Researcher: The target is a DUF952 domain-containing protein from Cytophagales, possibly just one domain of it.

Target sequence: MIYHIATQEVWNSQLQLASYFPTEFEKEGFIHLSTEAQVAVVLQRYYKGREDLLLLTVDETKLTAQLKYEPSTGNELYPHLFGGLDKSAVVKVESIPKVE

Starting minibinder: NVVGEEDSRKLRRMLADLMRYLRRNGMGNTSLPFHARYMYFMLRDGEPVSRERLEHWVEILEAWRNAYREEDPKLAEMLQELIDEMKRILAQ

Predicted structure:
Amino acid sequence: MIYHIATQEVWNSQLQLASYFPTEFEKEGFIHLSTEAQVAVVLQRYYKGREDLLLLTVDETKLTAQLKYEPSTGNELYPHLFGGLDKSAVVKVESIPKVE
Amino acid sequence: NVVGEEDSRKLRRMLADLMRYLRRNGMGNTSLPFHARYMYFMLRDGEPVSRERLEHWVEILEAWRNAYREEDPKLAEMLQELIDEMKRILAQ
Repeated sequence: MIYHIATQEVWNSQLQLASYFPTEFEKEGFIHLSTEAQVAVVLQRYYKGREDLLLLTVDETKLTAQLKYEPSTGNELYPHLFGGLDKSAVVKVESIPKVE
Repeated sequence: NVVGEEDSRKLRRMLADLMRYLRRNGMGNTSLPFHARYMYFMLRDGEPVSRERLEHWVEILEAWRNAYREEDPKLAEMLQELIDEMKRILAQ
């Protein structure tokens, strides 16, 4: 399983769609995801103080767009999805407590 | 905003060269040209670049430089030049 951090507003605005696109996708052209081990560091690095976040648990075997593990921050490989996130691949949505 | 107009033009030229190299060398299907395009258009449109944003860009470029140091030394050199320029701006 891999993971995506979404804001409640953006996720909720797309509930009727078959694919989810985070706000940054329009400009970046891919979706950022994380391995289980990477979630905590991503939250601390980019989302400190936020209270409006959802953690999406994603079954990568159900993704239709190309998924690549690529160099990124911390000199680690991160999963990047080059297309919309299939709603059918999202197996769990849970609120993230305030990021301290 | 830590990037003035002169630095913005220099970075945009370097990013354009990088994007051209990536397209010609079969790397169009990675996130690197998307990163370069995003950086280029932020600079072109005069969007403020914070110190934190610039540090983030350096980290991304460093990761790609490290990954391609042996496989594509020309790419690693182009990335190093961008990294050096951004670090010079950060040191101001």

How does this design sit on the target?

Modeller: The structures and binding outcomes here are all computer predictions, not measurements. The binder mainly uses its second and third helices. On the second, S31 and F34 lie against target F30 and F82, and Y38 against target K27, which also pairs with binder E47. The third runs along the target's stretch from E70 to N75, with W64 resting on E70 and P71, and also reaches target Y46.

Researcher: Binder N66, on the third helix, hydrogen-bonds to target N75. What do you predict for target engagement with N66A?

Modeller: Probably weaker engagement. Alanine only grazes N75 and has no side-chain group for hydrogen bonding, which likely explains the loss. The starting design remains the running best.

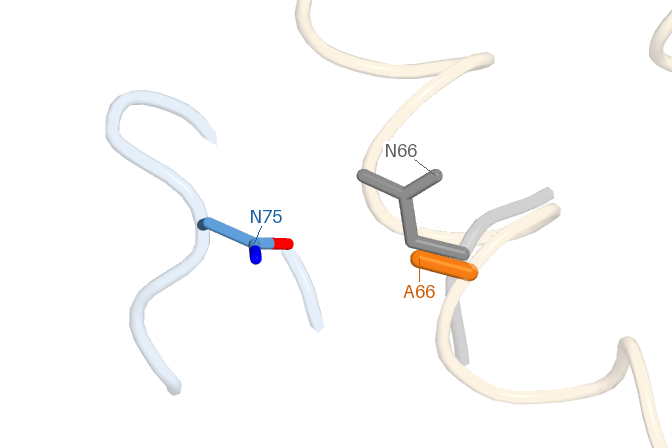
N66A beside target N75, with the old side chain in gray, the new one in orange and the target in blue. These views use one predicted model apiece and draw its polar contacts as dashes; some don't hold up in repeat predictions, and the text doesn't count them.

Researcher: Binder E52, on the same helix, has no lasting target contact. Is it true, as my colleague thinks, that the E52K variant binds more poorly than the running best?

Modeller: No, predicted binding is comparable. Lysine finds no steady partner either, so reversing the charge here seems to matter little. E52 stays.

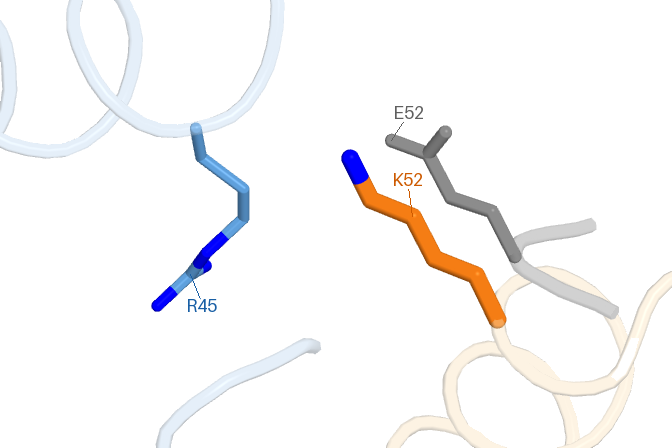
E52K, shown with target R45.

Researcher: Binder E59, also on the third helix, rests against target T73. Does E59L make this a weaker binder?

Modeller: No, modelled binding is about unchanged. Leucine only brushes T73, so a hydrophobic side chain apparently finds little to exploit. E59 is kept.

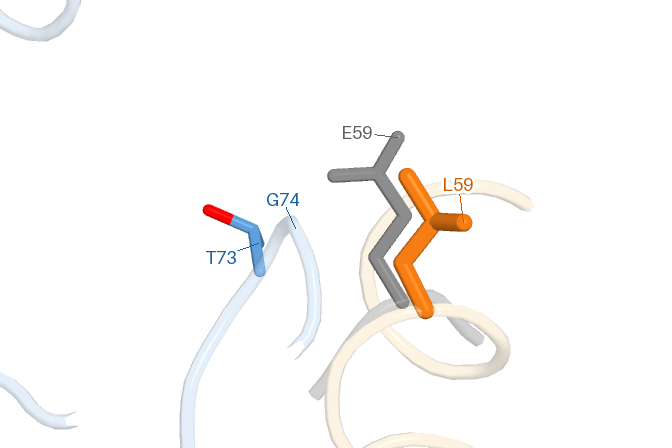
E59L with target T73 and G74.

Researcher: Back at binder E52, with no steady partner, is E52Y likely to harm binding?

Modeller: No, it is predicted to be neutral. Tyrosine reaches the backbone of target R45 and forms a hydrogen bond, but a bond at the rim may just replace one to water. The running best is unchanged.

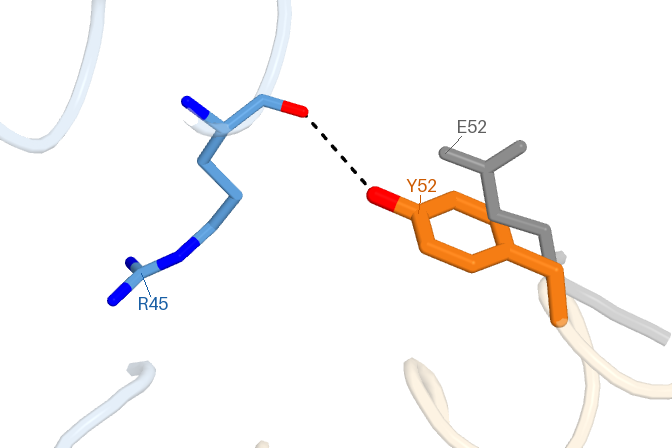
E52Y with target R45.

Researcher: Binder H35, on the second helix, lies against target F30. Is the H35T variant expected to keep, gain or lose binding?

Modeller: It is expected to gain binding, and becomes the running best. Threonine hardly meets F30, and binder F34 loses its packing on target E28 and G29, so the contacts don't explain the gain. Perhaps histidine is awkwardly bulky here.

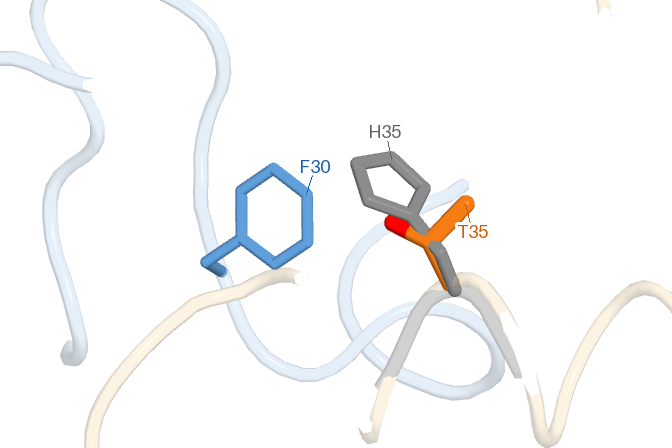
H35T with target F30.

Researcher: Binder H56, on the third helix, packs against target Y46 and hydrogen-bonds to it. With T35 in place, is the H56D variant a weaker or stronger partner?

Modeller: Stronger, by prediction. Aspartate keeps both interactions with Y46 and adds a salt bridge to target R45. Binder I60 also settles onto target T73, while binder A67 leaves target P71. A negative charge beside the arginine is the likely benefit. H35T/H56D is now the running best.

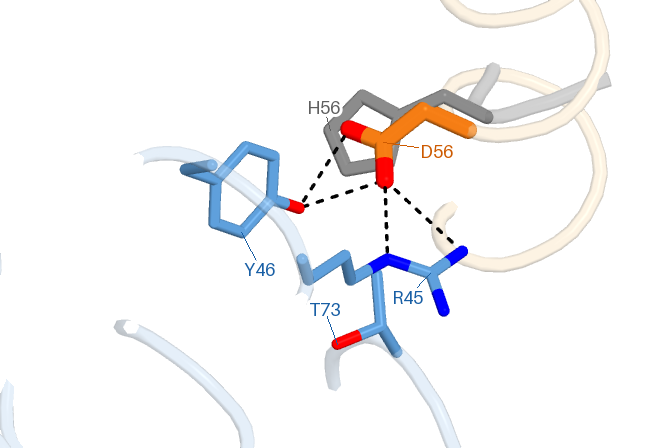
H56D with target R45, Y46 and T73.

Researcher: Binder T30, in the loop before the second helix, lightly touches target K68, E70 and F82. Predict the consequence of T30E for engagement.

Modeller: Probably weaker engagement, so T30 stays. Glutamate makes the same faint contacts, which leaves the cause unclear. It forms no salt bridge with K68, and its charge may be unwelcome near target E70.

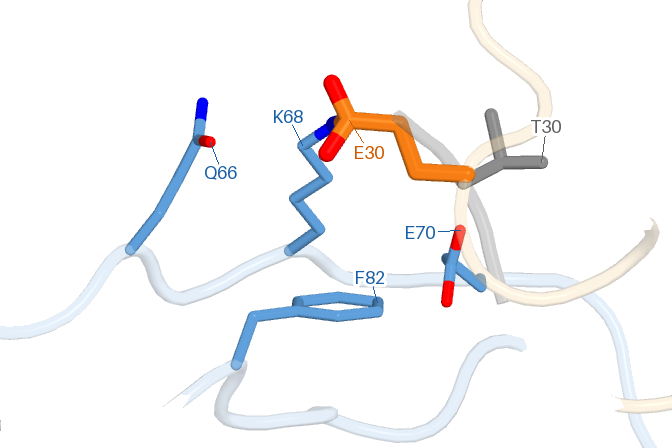
T30E with target Q66, K68, E70 and F82.

Researcher: Binder N66 still hydrogen-bonds to target N75. My colleague expects the N66D variant to bind more poorly than the running best. Is that so?

Modeller: Yes, the prediction agrees. Aspartate scarcely touches N75, and although binder F34 regains target E28, the variant is dropped. Aspartate resembles asparagine in shape but, like alanine, cannot donate a side-chain hydrogen bond. Both results suggest that the amide matters.

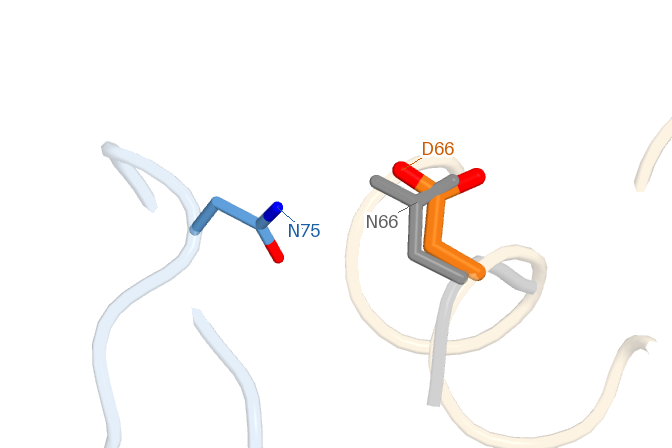
N66D with target N75.

Researcher: Binder N29, in a loop, hydrogen-bonds to target K68 through its backbone. Does N29D weaken binding?

Modeller: No, predicted binding is much the same. The backbone bond survives and aspartate adds a salt bridge to K68. That pair may be too exposed to water to add much. N29 is retained.

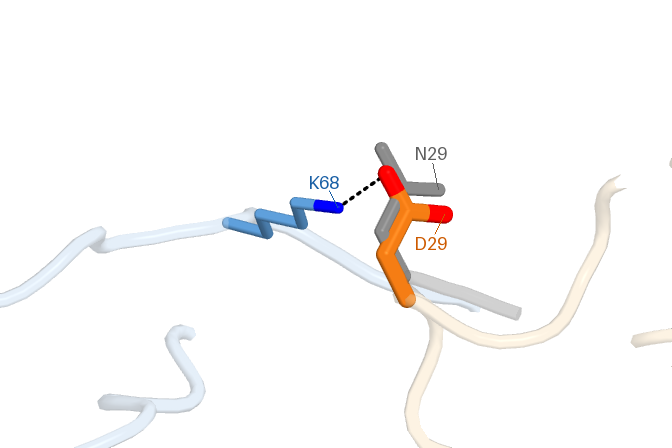
N29D with target K68.

Researcher: Binder D7, on the first helix, makes no steady contact with the target. Is D7G likely to be harmful to binding?

Modeller: No, likely neutral. Glycine makes no contact either. It can destabilize helices, but this far from the interface no effect on binding shows in the prediction. D7 stays.

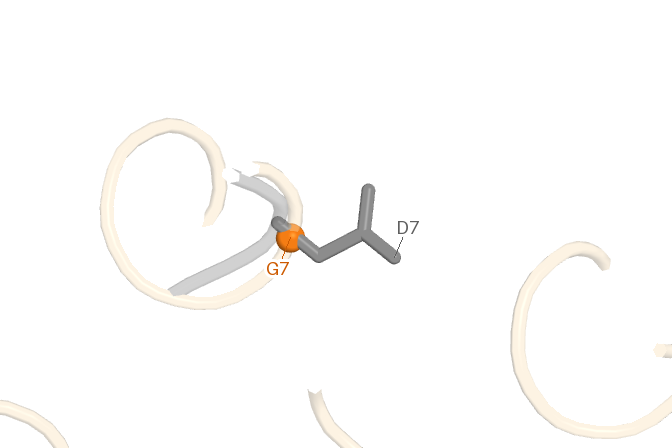
D7G, with no target residue near enough to draw.

Researcher: Binder R37, on the second helix, just brushes target K27. Should the R37Q variant keep, gain or lose binding?

Modeller: It is predicted to keep it. Glutamine has no lasting target contact, suggesting that arginine's light touch contributes little. The running best stands.

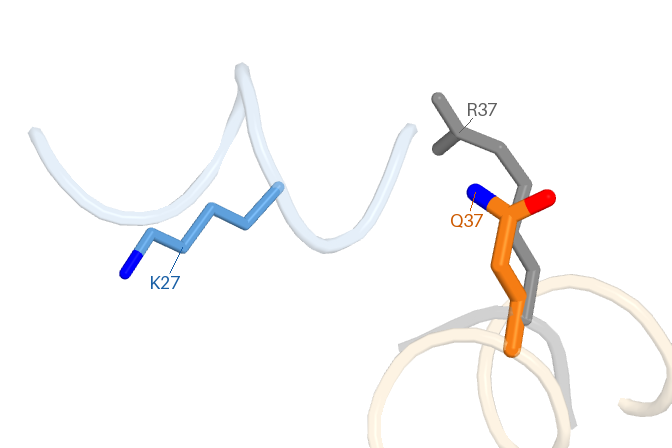
R37Q with target K27.

Researcher: And with R37E at that same position, at the edge of target K27, is the binder a weaker or stronger partner?

Modeller: Neither, as modelled. Glutamate could in principle pair with the lysine, but forms no steady contact. Positive, neutral and negative side chains fare alike, so the position seems peripheral, and R37 remains.

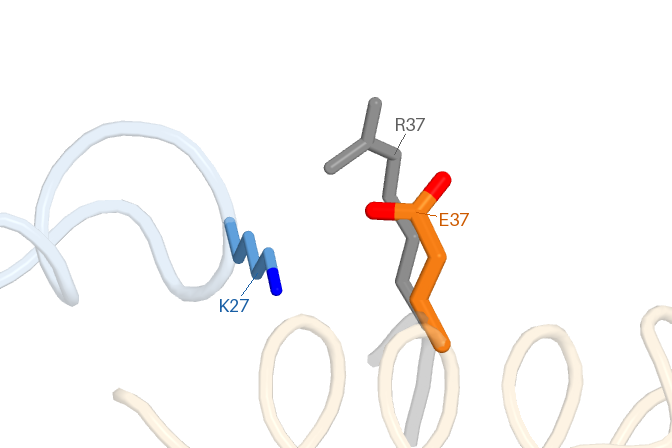
R37E with target K27.

Researcher: Binder I60, on the third helix, now packs against target T73. What would I60E do to engagement?

Modeller: Engagement is predicted to be much weaker. Glutamate only skims target S72 and T73, and binder D56 loses its hydrogen bond to target Y46. Binder F34 and A67 regain target E28 and P71, but that does not compensate. The likely cost is trading hydrophobic packing for a charge with no partner. I60 stays.

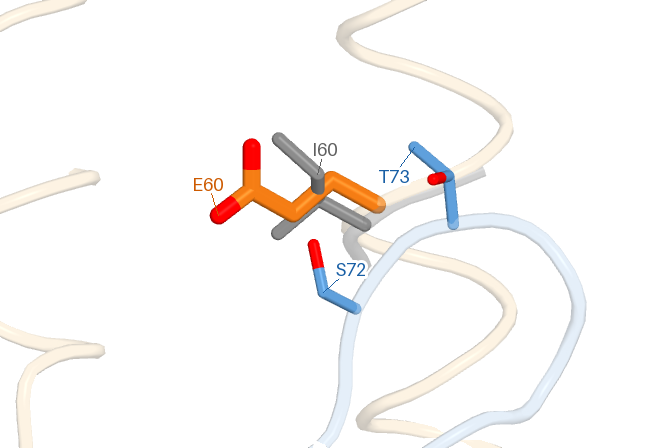
I60E with target S72 and T73.

Researcher: Binder S31, on the second helix, packs on target F30 and F82, hydrogen-bonds to target E70 and H80, and also bonds to E70 through its backbone. Is my colleague correct that S31Y binds more poorly than the running best?

Modeller: Yes, far more poorly in the prediction, and it is discarded. The binder has no reliable placement, so I can't describe new contacts. Serine probably fits a tight polar niche with no room for a tyrosine ring.

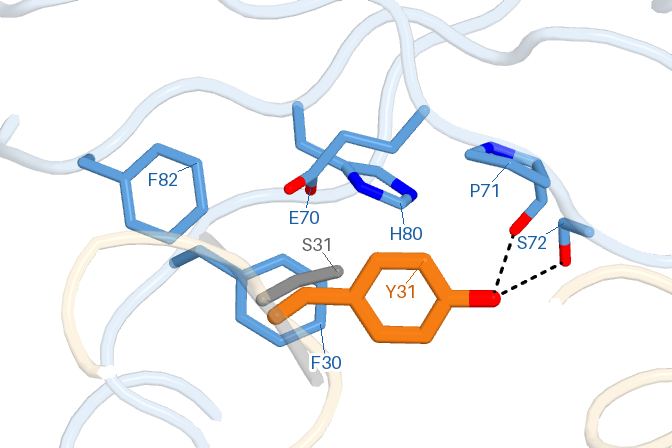
S31Y with target F30, E70, P71, S72, H80 and F82.

Researcher: Binder A63, on the third helix, sits against target P71 and S72. Does A63S make the binder weaker?

Modeller: Yes, it is predicted to be weaker. Serine forms hydrogen bonds to the backbone of target S72 and N75, but alanine's packing is lost. Those bonds may not repay the cost of stripping water from the hydroxyl. A63 is kept.

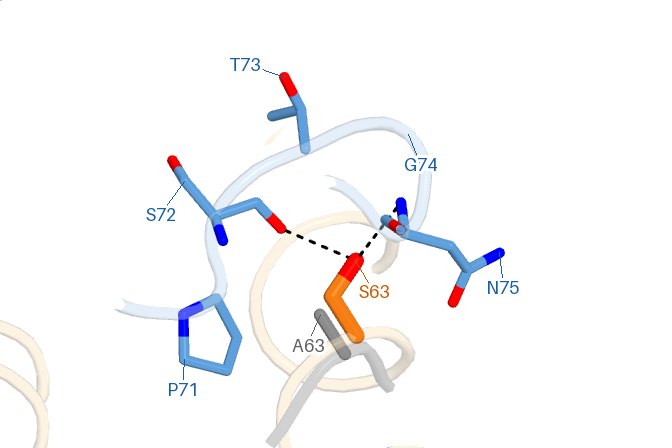
A63S with target P71, S72, T73, G74 and N75.

Researcher: Is A63G, which removes the methyl group lying on target P71 and S72, likely to harm binding?

Modeller: Yes, the predicted harm is large. Glycine hardly reaches P71. Binder E47 loses its salt bridge to target K27, and binder W64 and N66 lose their hydrogen bonds to target P71 and N75. Binder F34, D56 and I60 pick up packing on target E28, T73 and S72, respectively. The methyl seems to seat the helix, and glycine's flexibility may add to the damage. Alanine stays.

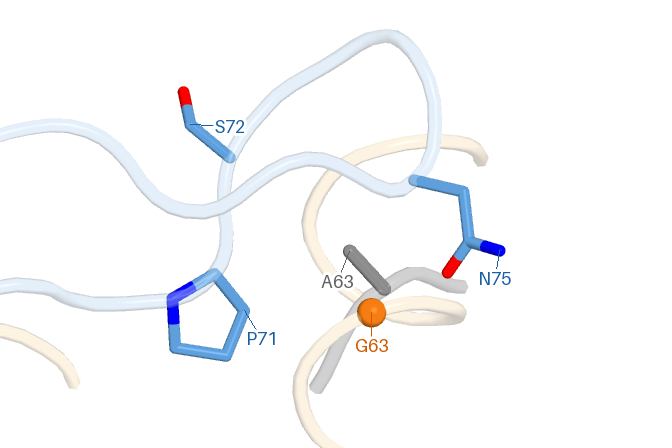
A63G with target P71, S72 and N75.

Researcher: A63M puts a longer side chain where alanine meets target P71 and S72. Is that variant expected to keep, gain or lose binding?

Modeller: It is expected to lose a great deal, and no trustworthy bound arrangement emerges. Methionine is probably too large. Taken with serine and glycine, this suggests a space suited to one nonpolar methyl, so the running best keeps A63.

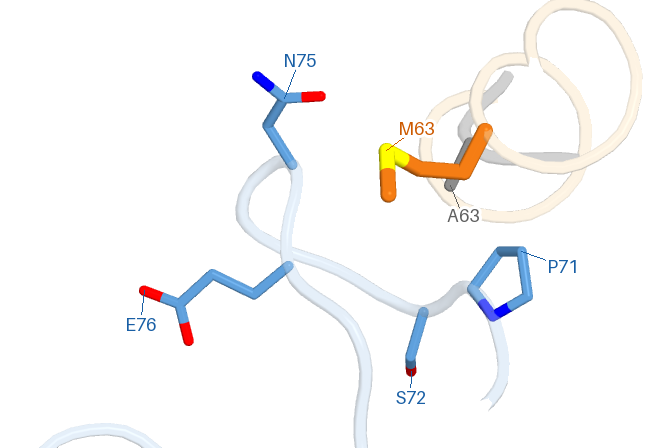
A63M with target P71, S72, N75 and E76.

Researcher: In the running best, binder E59 packs on target T73, and now also forms a salt bridge with target R45 and a hydrogen bond to the backbone of target G74. Is E59K a weaker or stronger partner?

Modeller: Much weaker, the prediction says. Lysine keeps only the T73 packing. Binder D56 loses its own bridge to R45 and binder I60 leaves T73, though binder A67 returns to target P71. Repulsion from R45 is the likely cause. Uncharged leucine was tolerated before E59 had these polar contacts, so the firmer lesson is to avoid positive charge. E59 stays.

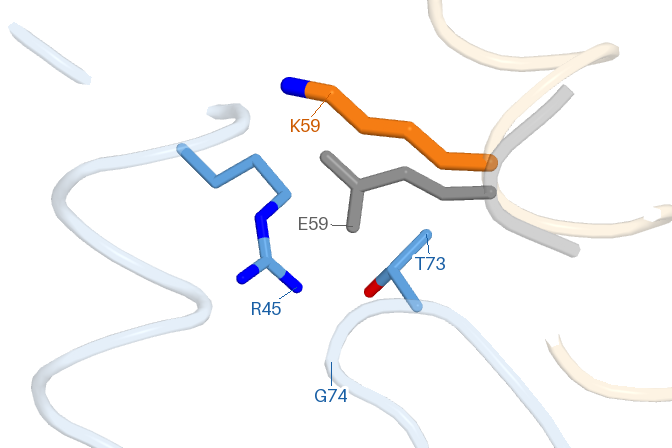
E59K with target R45, T73 and G74.

Researcher: Binder Y38, on the second helix, lies against target K27 and E28. What is the predicted consequence of Y38F for engagement?

Modeller: Probably no change. Phenylalanine packs against the same residues, so the ring seems to do the work without needing the hydroxyl. Y38 is retained.

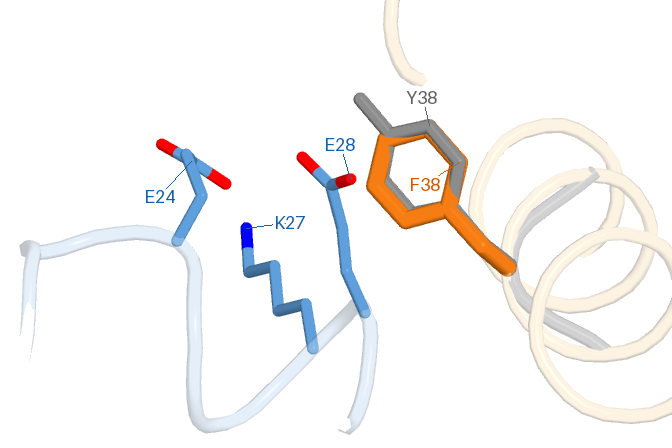
Y38F with target E24, K27 and E28.

Researcher: Which design is best overall?

Modeller: H35T/H56D, which is predicted to bind far better than the starting design and has a confidently modelled interface.

Final sequence: NVVGEEDSRKLRRMLADLMRYLRRNGMGNTSLPFTARYMYFMLRDGEPVSRERLEDWVEILEAWRNAYREEDPKLAEMLQELIDEMKRILAQ

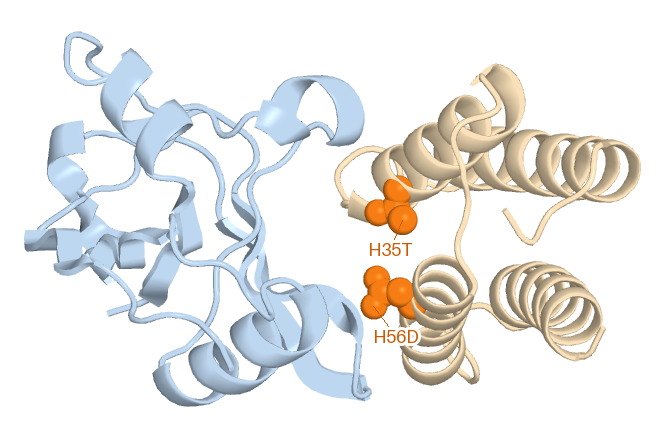
The final complex, with the target in pale blue, the binder in pale orange and the side chains that differ from the start as orange spheres.

Researcher: What does this target want from a binder?

Modeller: The predictions favor small residues at two close-fitting binder positions: serine at 31, bonding to target E70 and H80, and alanine at 63, against target P71 and S72. They favor hydrophobic I60 on target T73, the N66 amide beside target N75, and acidic D56 and E59 facing target R45. Threonine is preferred to histidine at 35, and either tyrosine or phenylalanine serves at 38. Binder F34, W64 and E47 also make up the modelled interface, though no replacement tests them.

The predictions argue against bulk at binder positions 31 and 63, glycine or serine at 63, alanine or aspartate at 66, glutamate at 30 or 60, and lysine at 59. Positions 7, 29, 37 and 52 tolerate the replacements tried, and extra polar contacts from 29 or 52 bring no predicted gain.